Designing a nanobody against a Pseudomonas DUF469 family protein

A surface that mixes exposed strand backbone, acidic side chains and hydrophobic patches poses a chemical problem: a binder must cover the greasy parts without leaving polar groups buried and unpaired. This was the problem set by the target, a DUF469 family protein from Pseudomonas. Every outcome here is a prediction drawn from modelled target-binder complexes, and nothing was measured.

Target sequence, possibly a single domain: MLSSQIQELGFELNLGFKEDLSDEAIDAFLDAFLAEAMDANGLDYVGGDDFGLVCLANRGSVSEEQRATVEAWLKGRNELTTIEVSPLLDAWYPEKPINPAS

Starting nanobody: DVQLVESGGGLVQPGGSLRLSCAYSGSILGRGIVDWYRQAPGKERELVAGIMYLILRGADSTNYADSVKGRFTISRDSAKNTVYLQMNSLKPEDTAVYYCNAYVGKGGKRENYWGQGTQVTVSS

Structure prediction before any mutation:
């Protein structure tokens, strides 16, 4: 029997950058991403340049509204050729099914 | 490419303590989540504790199974590429093979790495 543990939901990002971007341009993009998409929305990030997990800055779950906000922010950028935004998933056990709402 | 090596297991009396270590090859801790799992004979592998590094907070976030909260502490030493599991107030029910596991971003994909395990036996 599994423990009745509160799930903390997040989502994964997989980003592809345009081939001709300099390292400086990629770094500038990442700075903007962390400030405007993460920090400004109460979110935090675990991972690297092109793959990572978005989670809540404090304990708790990311909302679908926050996921949509981040996706919209990414789609508004010009540095990317590929934007993959996962459904919400368990931030600690990403292959575990999401618990039902009730 | 990435290798995980557990150590620190052994035989201990109930109420005793052990500290497990999980050493990593390379610099993987800032890229993913590191977990400790355990598996007792005849049981499914279960999560014990996890740790992840939050870039904006600049600090670790941790998670624990209910059965070990208050007794076990997961921690990280990035300078040594090592994650620790401090196990206090050990009970016979904690007897299991303990495995570390890392979910690591590599080449735009999550990779899942397991160590070979270390035995913990709690017995009088």
């Amino acid at each position: 029997m599994l423990s009745s543990q509160i799930q903390e939901l997040g989502f994964e990002l997989n980003l592809g950058f345009k081939e001709d971007l300099s390292d400086e341009a990629i770094d500038a993009f990442l700075d903007a991403f962390l400030a405007e998409a993460m920090d400004a929305n109460g979110l935090d990030y675990v991972g690297g340049d092109d793959f990572g997990l978005v989670c809540l800055a404090n304990r708790g779950s990311v909302s679908e509204e926050q996921r949509a906000t981040v996706e919209a922010w990414l789609k508004g950028r010009n540095e990317l050729t590929t934007i993959e935004v996962s459904p919400l998933l368990d931030a600690w056990y990403p292959e575990k099914p999401i618990n039902p709402a009730s | 490419d990435v290798q995980l090596v557990e150590s620190g297991g052994g035989l201990v009396q109930p109420g005793g303590s052990l500290r497990l270590s999980c050493a990593y090859s390379g610099s993987i801790l800032g890229r993913g989540i590191v977990d400790w799992y355990r598996q007792a004979p005849g049981k499914e592998r279960e999560l014990v504790a996890g740790i992840m590094y939050l870039i904006l907070r600049g600090a670790d976030s941790t998670n624990y199974a209910d059965s070990v909260k208050g007794r076990f502490t997961i921690s990280r030493d990035s300078a040594k590429n090592t994650v620790y599991l401090q196990m206090n107030s050990l009970k016979p029910e904690d007897t299991a093979v303990y495995y570390c596991n890392a979910y690591v971003g590599k080449g735009g994909k999550r990779e899942n790495y397991w160590g070979q395990g270390t035995q913990v036996t709690v017995s009088s």

Numbering runs sequentially along each chain, without an antibody scheme. Edited residues always belong to the binder, and the residues they touch belong to the target. Each design was made from, and compared with, the parent sequence, meaning the best so far.

The first design was L56F+R110P. In CDR2, Leu56 lay against the target's Leu34, Met38, Asp39 and Asp44, while Arg110 in CDR3 formed a salt bridge with Glu12 and rested on Phe51. The modelled interaction became much weaker. No reliable pose emerged, so neither edit could be singled out.

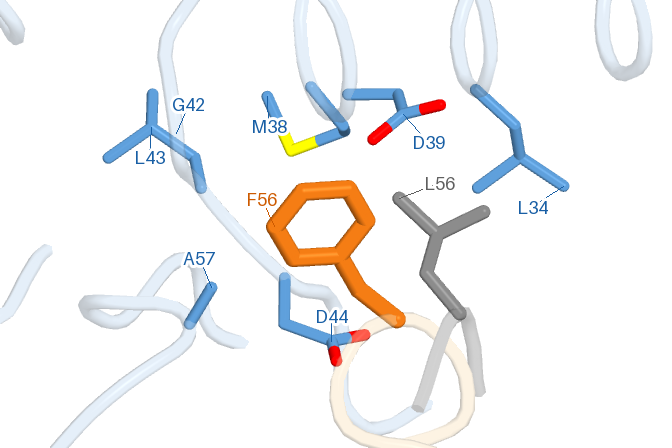
L56F overlaid on the parent pose near Leu34, Met38 and Asp44, with the old side chain gray, the new one orange and target residues blue. Throughout, dashed lines are the polar contacts of just the one model drawn; the text follows the consensus of the predictions, so the two can differ.

R31K+G50A+I51M+Y53F changed peripheral residues: Arg31 in CDR1 grazed the target's Gly47, Gly50 and Ile51 grazed Trp92, and Tyr53 brushed Tyr45 and Val46. This weakened the modelled interaction. The pose moved, and Lys31 settled against Gly47 and Ala50 against Trp92, gains that do not explain the loss.

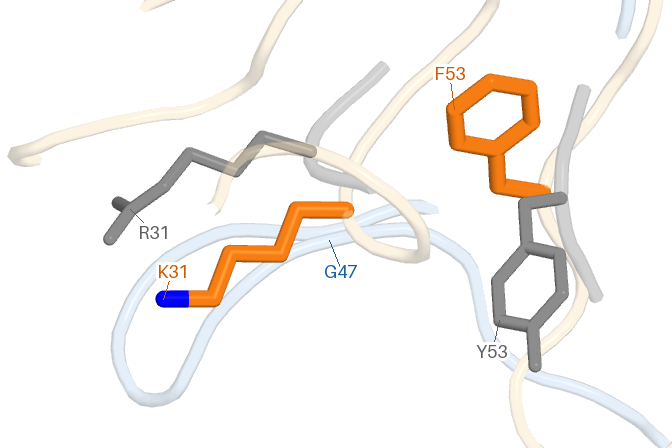
R31K and Y53F with the target's Gly47.

In G32S+D35E+L54I, Gly32 and Asp35 had only fleeting contact with the target's Val46 and Trp92 respectively, and Leu54 leaned on Asp44. The modelled interaction was far weaker, with no dependable pose. Branching close to the backbone at position 54 may have strained CDR2, but the other edits could equally be responsible.

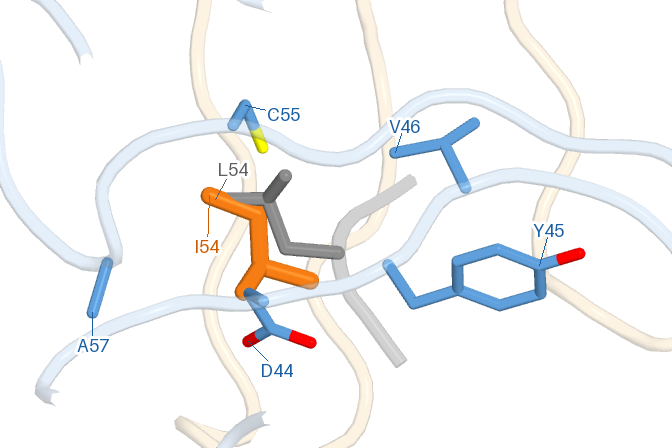
L54I beside the target's Asp44, Tyr45 and Val46.

R31S+G32S+I55L+R110F combined two CDR1 edits with changes to Arg110 and to Ile55, which lay on the target's Tyr45 and hydrogen-bonded through its backbone to Asp44 and Tyr45. The modelled interaction was essentially unchanged. Leu55 kept those contacts, Ser31 met Gly47, and Phe110 covered Glu12, Phe51 and Gly52. That packing, and a new hydrogen bond from the binder's Tyr103 to Glu12, may have offset the lost salt bridge.

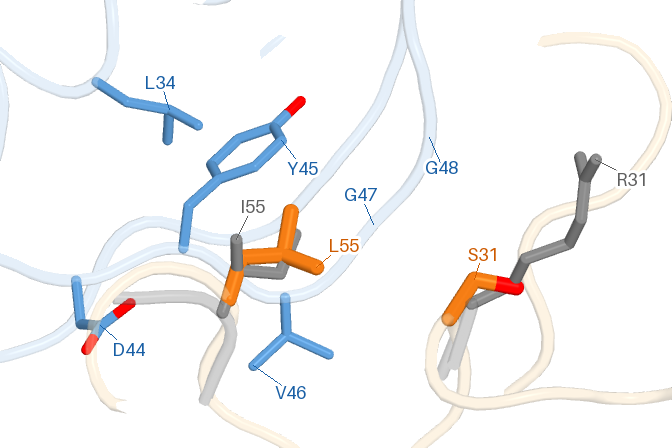
I55L and R31S near the target's Asp44, Tyr45 and Gly47.

Y103R+R110F replaced Tyr103, which rested on the target's Pro94, along with the salt-bridging Arg110. The modelled interaction grew stronger, and this became the parent sequence. Phe110 spread across Glu12, Phe51, Gly52 and Leu53, while Arg103 only skimmed Ala91, Trp92 and Pro94. An aromatic ring plausibly suited this largely hydrophobic strand surface, although R110F was never tested alone.

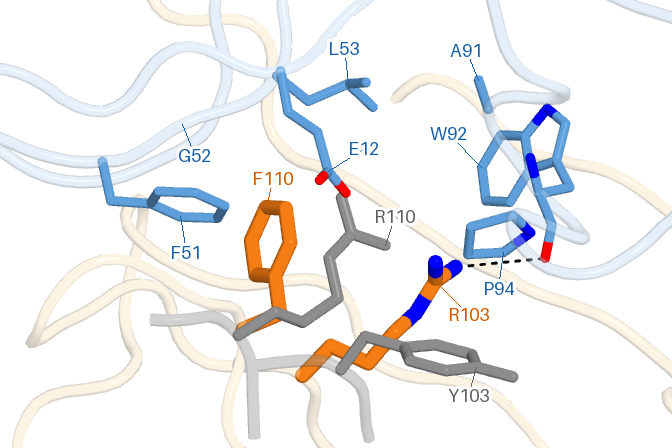
R110F and Y103R with the target's Phe51, Leu53, Trp92 and Pro94.

Next came M52R+R57S+G105P+K109R. Met52 sat on the target's Val46, Leu53 and Trp92, Arg57 hydrogen-bonded to Asp44 and the Ala57 backbone, and Gly105 and Lys109 grazed Phe51. A stronger modelled interaction made this the new parent sequence. Arg52 still lay on Val46 and Trp92 but also bonded to the Ala91 backbone, using both its greasy stem and its polar tip. Ser57 added a side-chain hydrogen bond to Asp44, and Pro105 covered Gly47 and Phe51, perhaps stiffening CDR3. Any of these could have contributed.

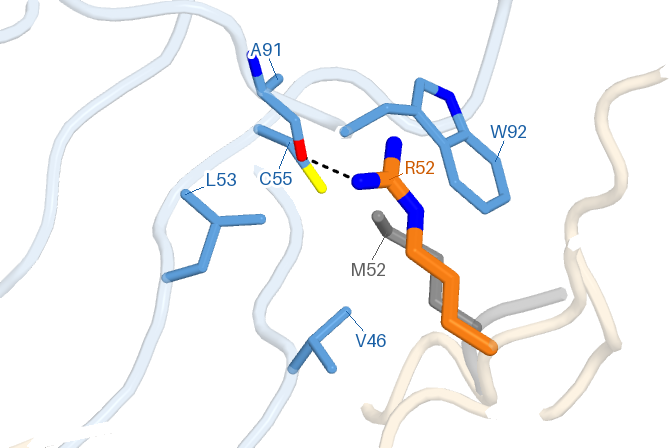
M52R among the target's Val46, Ala91 and Trp92.

G30A+I51L+S57G altered Gly30 and Ile51, at the fringes of the target's Gly47 and Trp92, and Ser57, which held Asp44 through both backbone and side chain. The modelled interaction weakened sharply. Ala30 had no lasting contact, and Gly57 kept only the backbone bond. Losing the hydroxyl and loosening the loop probably both mattered.

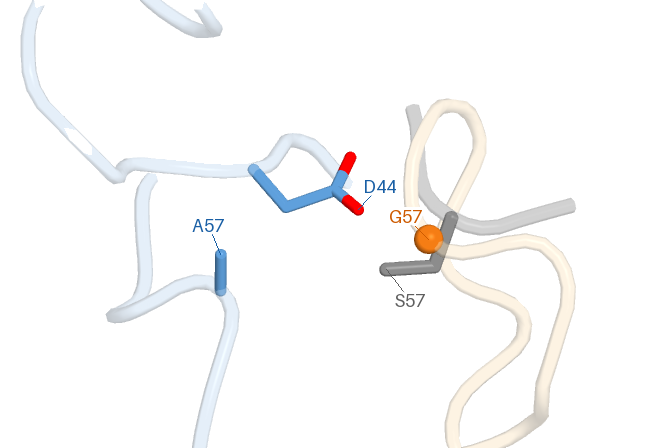
S57G near the target's Asp44 and Ala57.

G30Q+I55H+S57H revisited Gly30 and Ser57 and replaced Ile55, by now lying against the target's Leu34 as well as Tyr45. The result was a much weaker modelled interaction. His55 left Leu34 but reached the Gly47 backbone, His57 kept the bonds to Asp44, and the binder's Arg103 lost a hydrogen bond it had formed to the Trp92 backbone. The rigid rings may have fitted poorly despite their polar contacts.

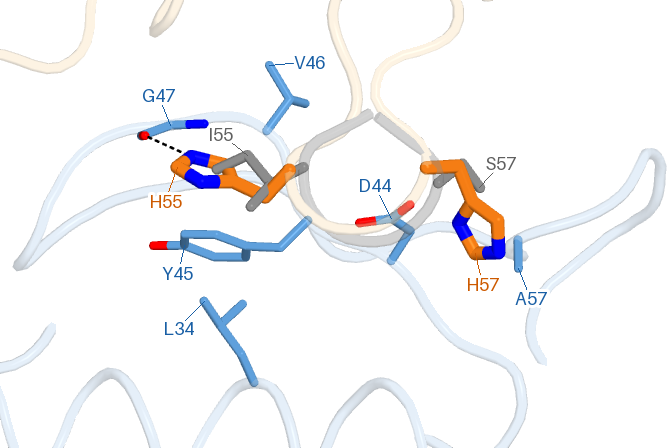
I55H and S57H with the target's Leu34, Asp44, Tyr45 and Gly47.

I51L+L56F paired the edit near the target's Trp92 with a change to Leu56, which sat on Met38 and Asp39. The modelled interaction fell off steeply. Phe56 touched Leu34 and Asp39 but not Met38, and CDR3 lost contacts with Trp92 and Phe51. The ring may have been too bulky beside the helix, though I51L could share the blame.

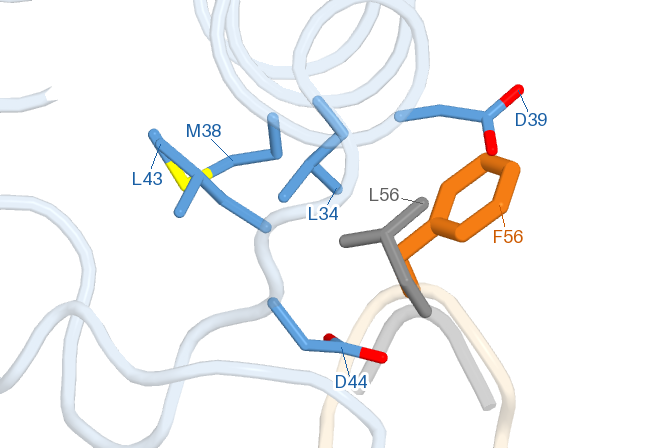
L56F against the target's Leu34, Met38 and Asp39.

I51L+L54F+L56I+R103Q again changed Ile51 and Leu56, plus Leu54, on the target's Asp44 and Ala57, and Arg103, which bonded to the Trp92 backbone and lay on Tyr93. The modelled interaction came out far weaker. Phe54 and Ile56 both touched more of the target, and Gln103 traded the Trp92 bond for one to Lys96. The binder's Arg52 also left Val46, suggesting that the new contacts came at the expense of more useful ones.

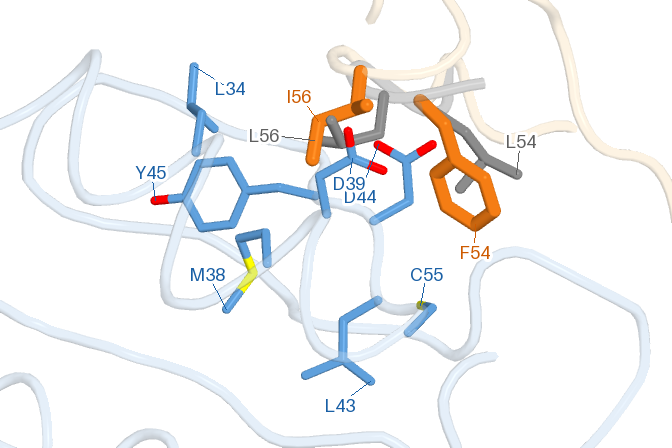
L56I and L54F near the target's Leu34, Met38, Asp44 and Cys55.

G50N+I51V+Y53F+R103Y changed three CDR2 residues that only brushed the target, together with Arg103 at Trp92 and Tyr93. This greatly weakened the modelled interaction. Asn50 met Trp92, and Tyr103 lay on Tyr93 without the backbone bond. The binder's Arg52 gained a salt bridge to Glu8, but its Ile33 and Ile55 lost Val46 and Leu34. Lost packing and the missing bond may have outweighed the new charge pair.

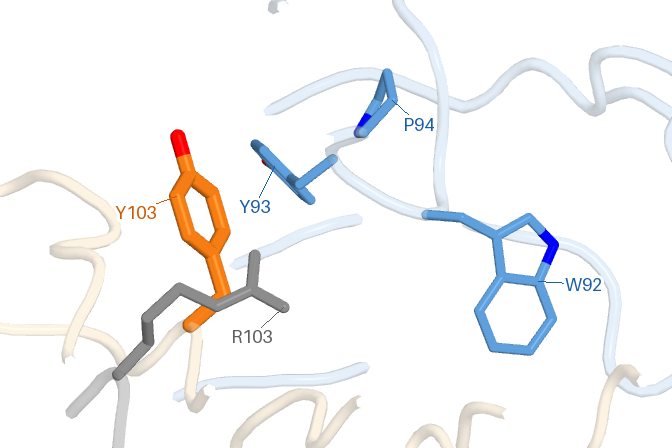
R103Y beside the target's Trp92, Tyr93 and Pro94.

In R31Y+Y53F+F110N, Arg31 and Tyr53 skimmed the target's strand around Val46, whereas Phe110 covered Phe51, Gly52 and Leu53. The modelled interaction got weaker. The binder shifted, Tyr31 found no stable partner, and Asn110 only grazed Glu12 and Pro94. A small polar amide probably could not replace the ring on that hydrophobic patch.

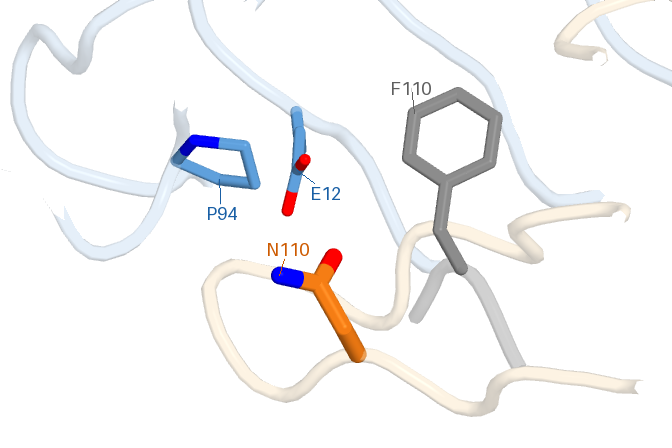
F110N with the target's Glu12 and Pro94, the parent overlaid on this design's pose.

R31S+I55K+L56A replaced Arg31, near the target's Val46 and Gly47, Ile55, on Leu34 and Tyr45, and Leu56, on Met38 and Asp39. The modelled interaction strengthened, and the design became the parent sequence. Ser31 and Lys55 both hydrogen-bonded to the Gly47 backbone, with Lys55 retaining Leu34 and the backbone bonds to Asp44 and Tyr45. Ala56 tucked against Leu34 and Asp44. A small residue here may have let the loop seat better, while lysine could reach Gly47 without giving up Leu34, as histidine had.

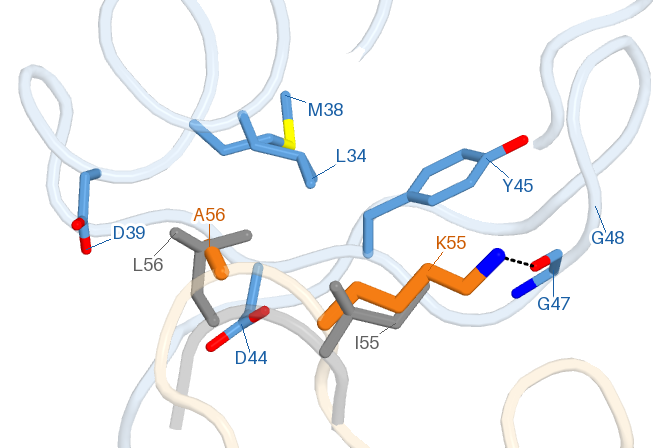
I55K and L56A with the target's Leu34, Asp44, Tyr45 and Gly47.

Y53A+F110S removed two rings: Tyr53, which brushed the target's Tyr45 and Val46, and Phe110, which lay on Phe51 and Leu53. A weaker modelled interaction followed. Ser110 hydrogen-bonded to Glu12, but the pose moved, and the binder's Ser31 and Asp35 lost their bonds to Gly47 and Tyr93. As with asparagine, a polar residue seemed a poor substitute at position 110, though both designs also changed Tyr53.

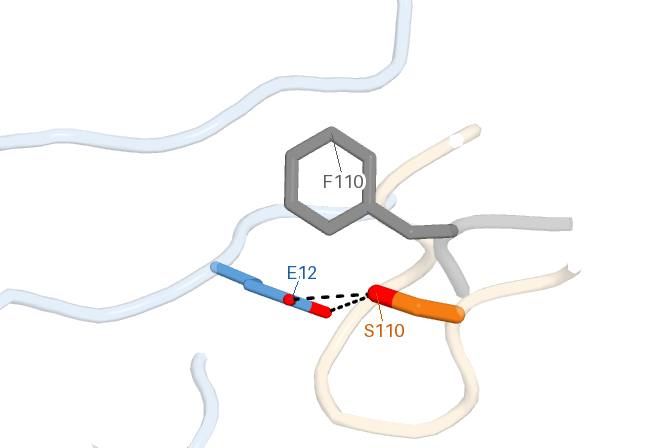
F110S with the target's Glu12, the parent overlaid on this design's pose.

K55I+A56L+P105G+R109K restored four starting residues. Lys55 and Pro105 contacted the target's Gly47, Ala56 sat against Leu34 and Asp44, and Arg109 grazed Phe51. The modelled interaction was much weaker. In a shifted pose, Leu56 returned to Met38 and Asp39, and binder positions 31, 55 and 105 all lost their hold on Gly47, suggesting that these contacts worked together.

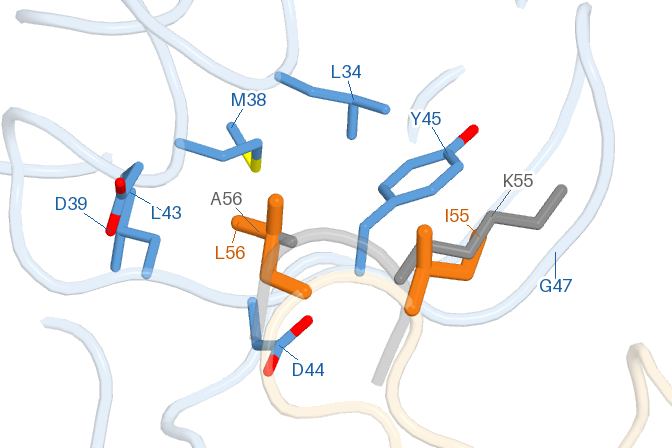
K55I and A56L near the target's Leu34, Met38, Asp44 and Gly47.

G32S+R52M+A56L+P105G changed Ala56 and Pro105 as before, plus Gly32, near the target's Val46, and Arg52, which lay on Val46, Cys55 and Trp92 and bonded to Ala91. The modelled interaction weakened greatly. Met52 lacked that bond, Leu56 reached Met38 and Asp39, and the binder's Ser31 lost its Gly47 bond, although Gly105 gained one to Gly48. Keeping Lys55 was not enough, pointing to Ala56, Pro105 or both as likely contributors.

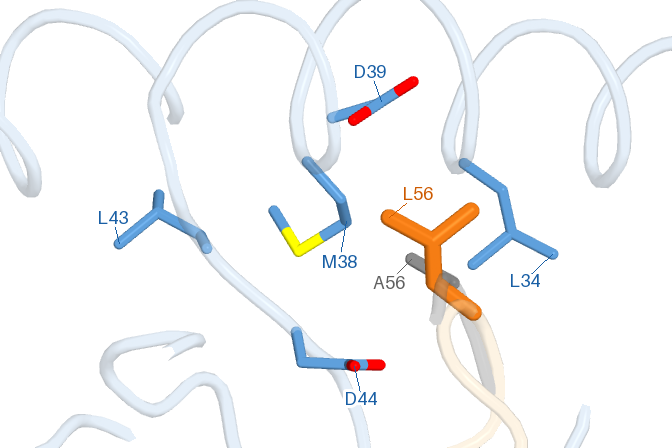
A56L among the target's Leu34, Met38, Asp39 and Asp44.

The best design overall carried R31S+M52R+I55K+L56A+R57S+Y103R+G105P+K109R+R110F. Its modelled interaction was far stronger than the starting nanobody's, with a confidently predicted interface.

Final sequence: DVQLVESGGGLVQPGGSLRLSCAYSGSILGSGIVDWYRQAPGKERELVAGIRYLKASGADSTNYADSVKGRFTISRDSAKNTVYLQMNSLKPEDTAVYYCNARVPKGGRFENYWGQGTQVTVSS

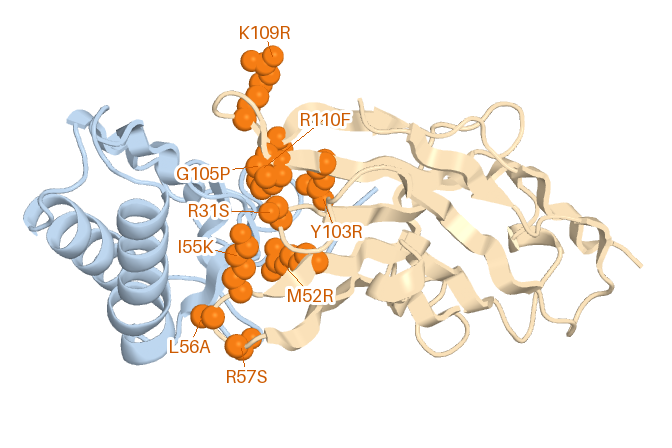
The final complex, with the target pale blue, the binder pale orange and side chains that differ from the start as orange spheres.

The predictions favor a binder whose CDR2 backbone, at positions 55 to 57, grips the target's Asp44 and Tyr45. Around that anchor they favor a long, flexible hydrogen-bond donor at 55, a small residue at 56, serine at 57 for Asp44, and Ser31 and Pro105 against the target's Gly47. Arginines at 52 and 103 suit the target's loop from Ala91 to Tyr93, lying on its rings while bonding to its backbone, and an aromatic residue at 110 suits Phe51 and Leu53.

The predictions disfavor bulk at binder position 56, glycine or histidine at 57, and small polar residues at 110. Every design that altered Ile51, Tyr53 or Leu54 also had a weaker modelled interaction, so these are best left alone. Because edits always came in groups, each preference remains an inference.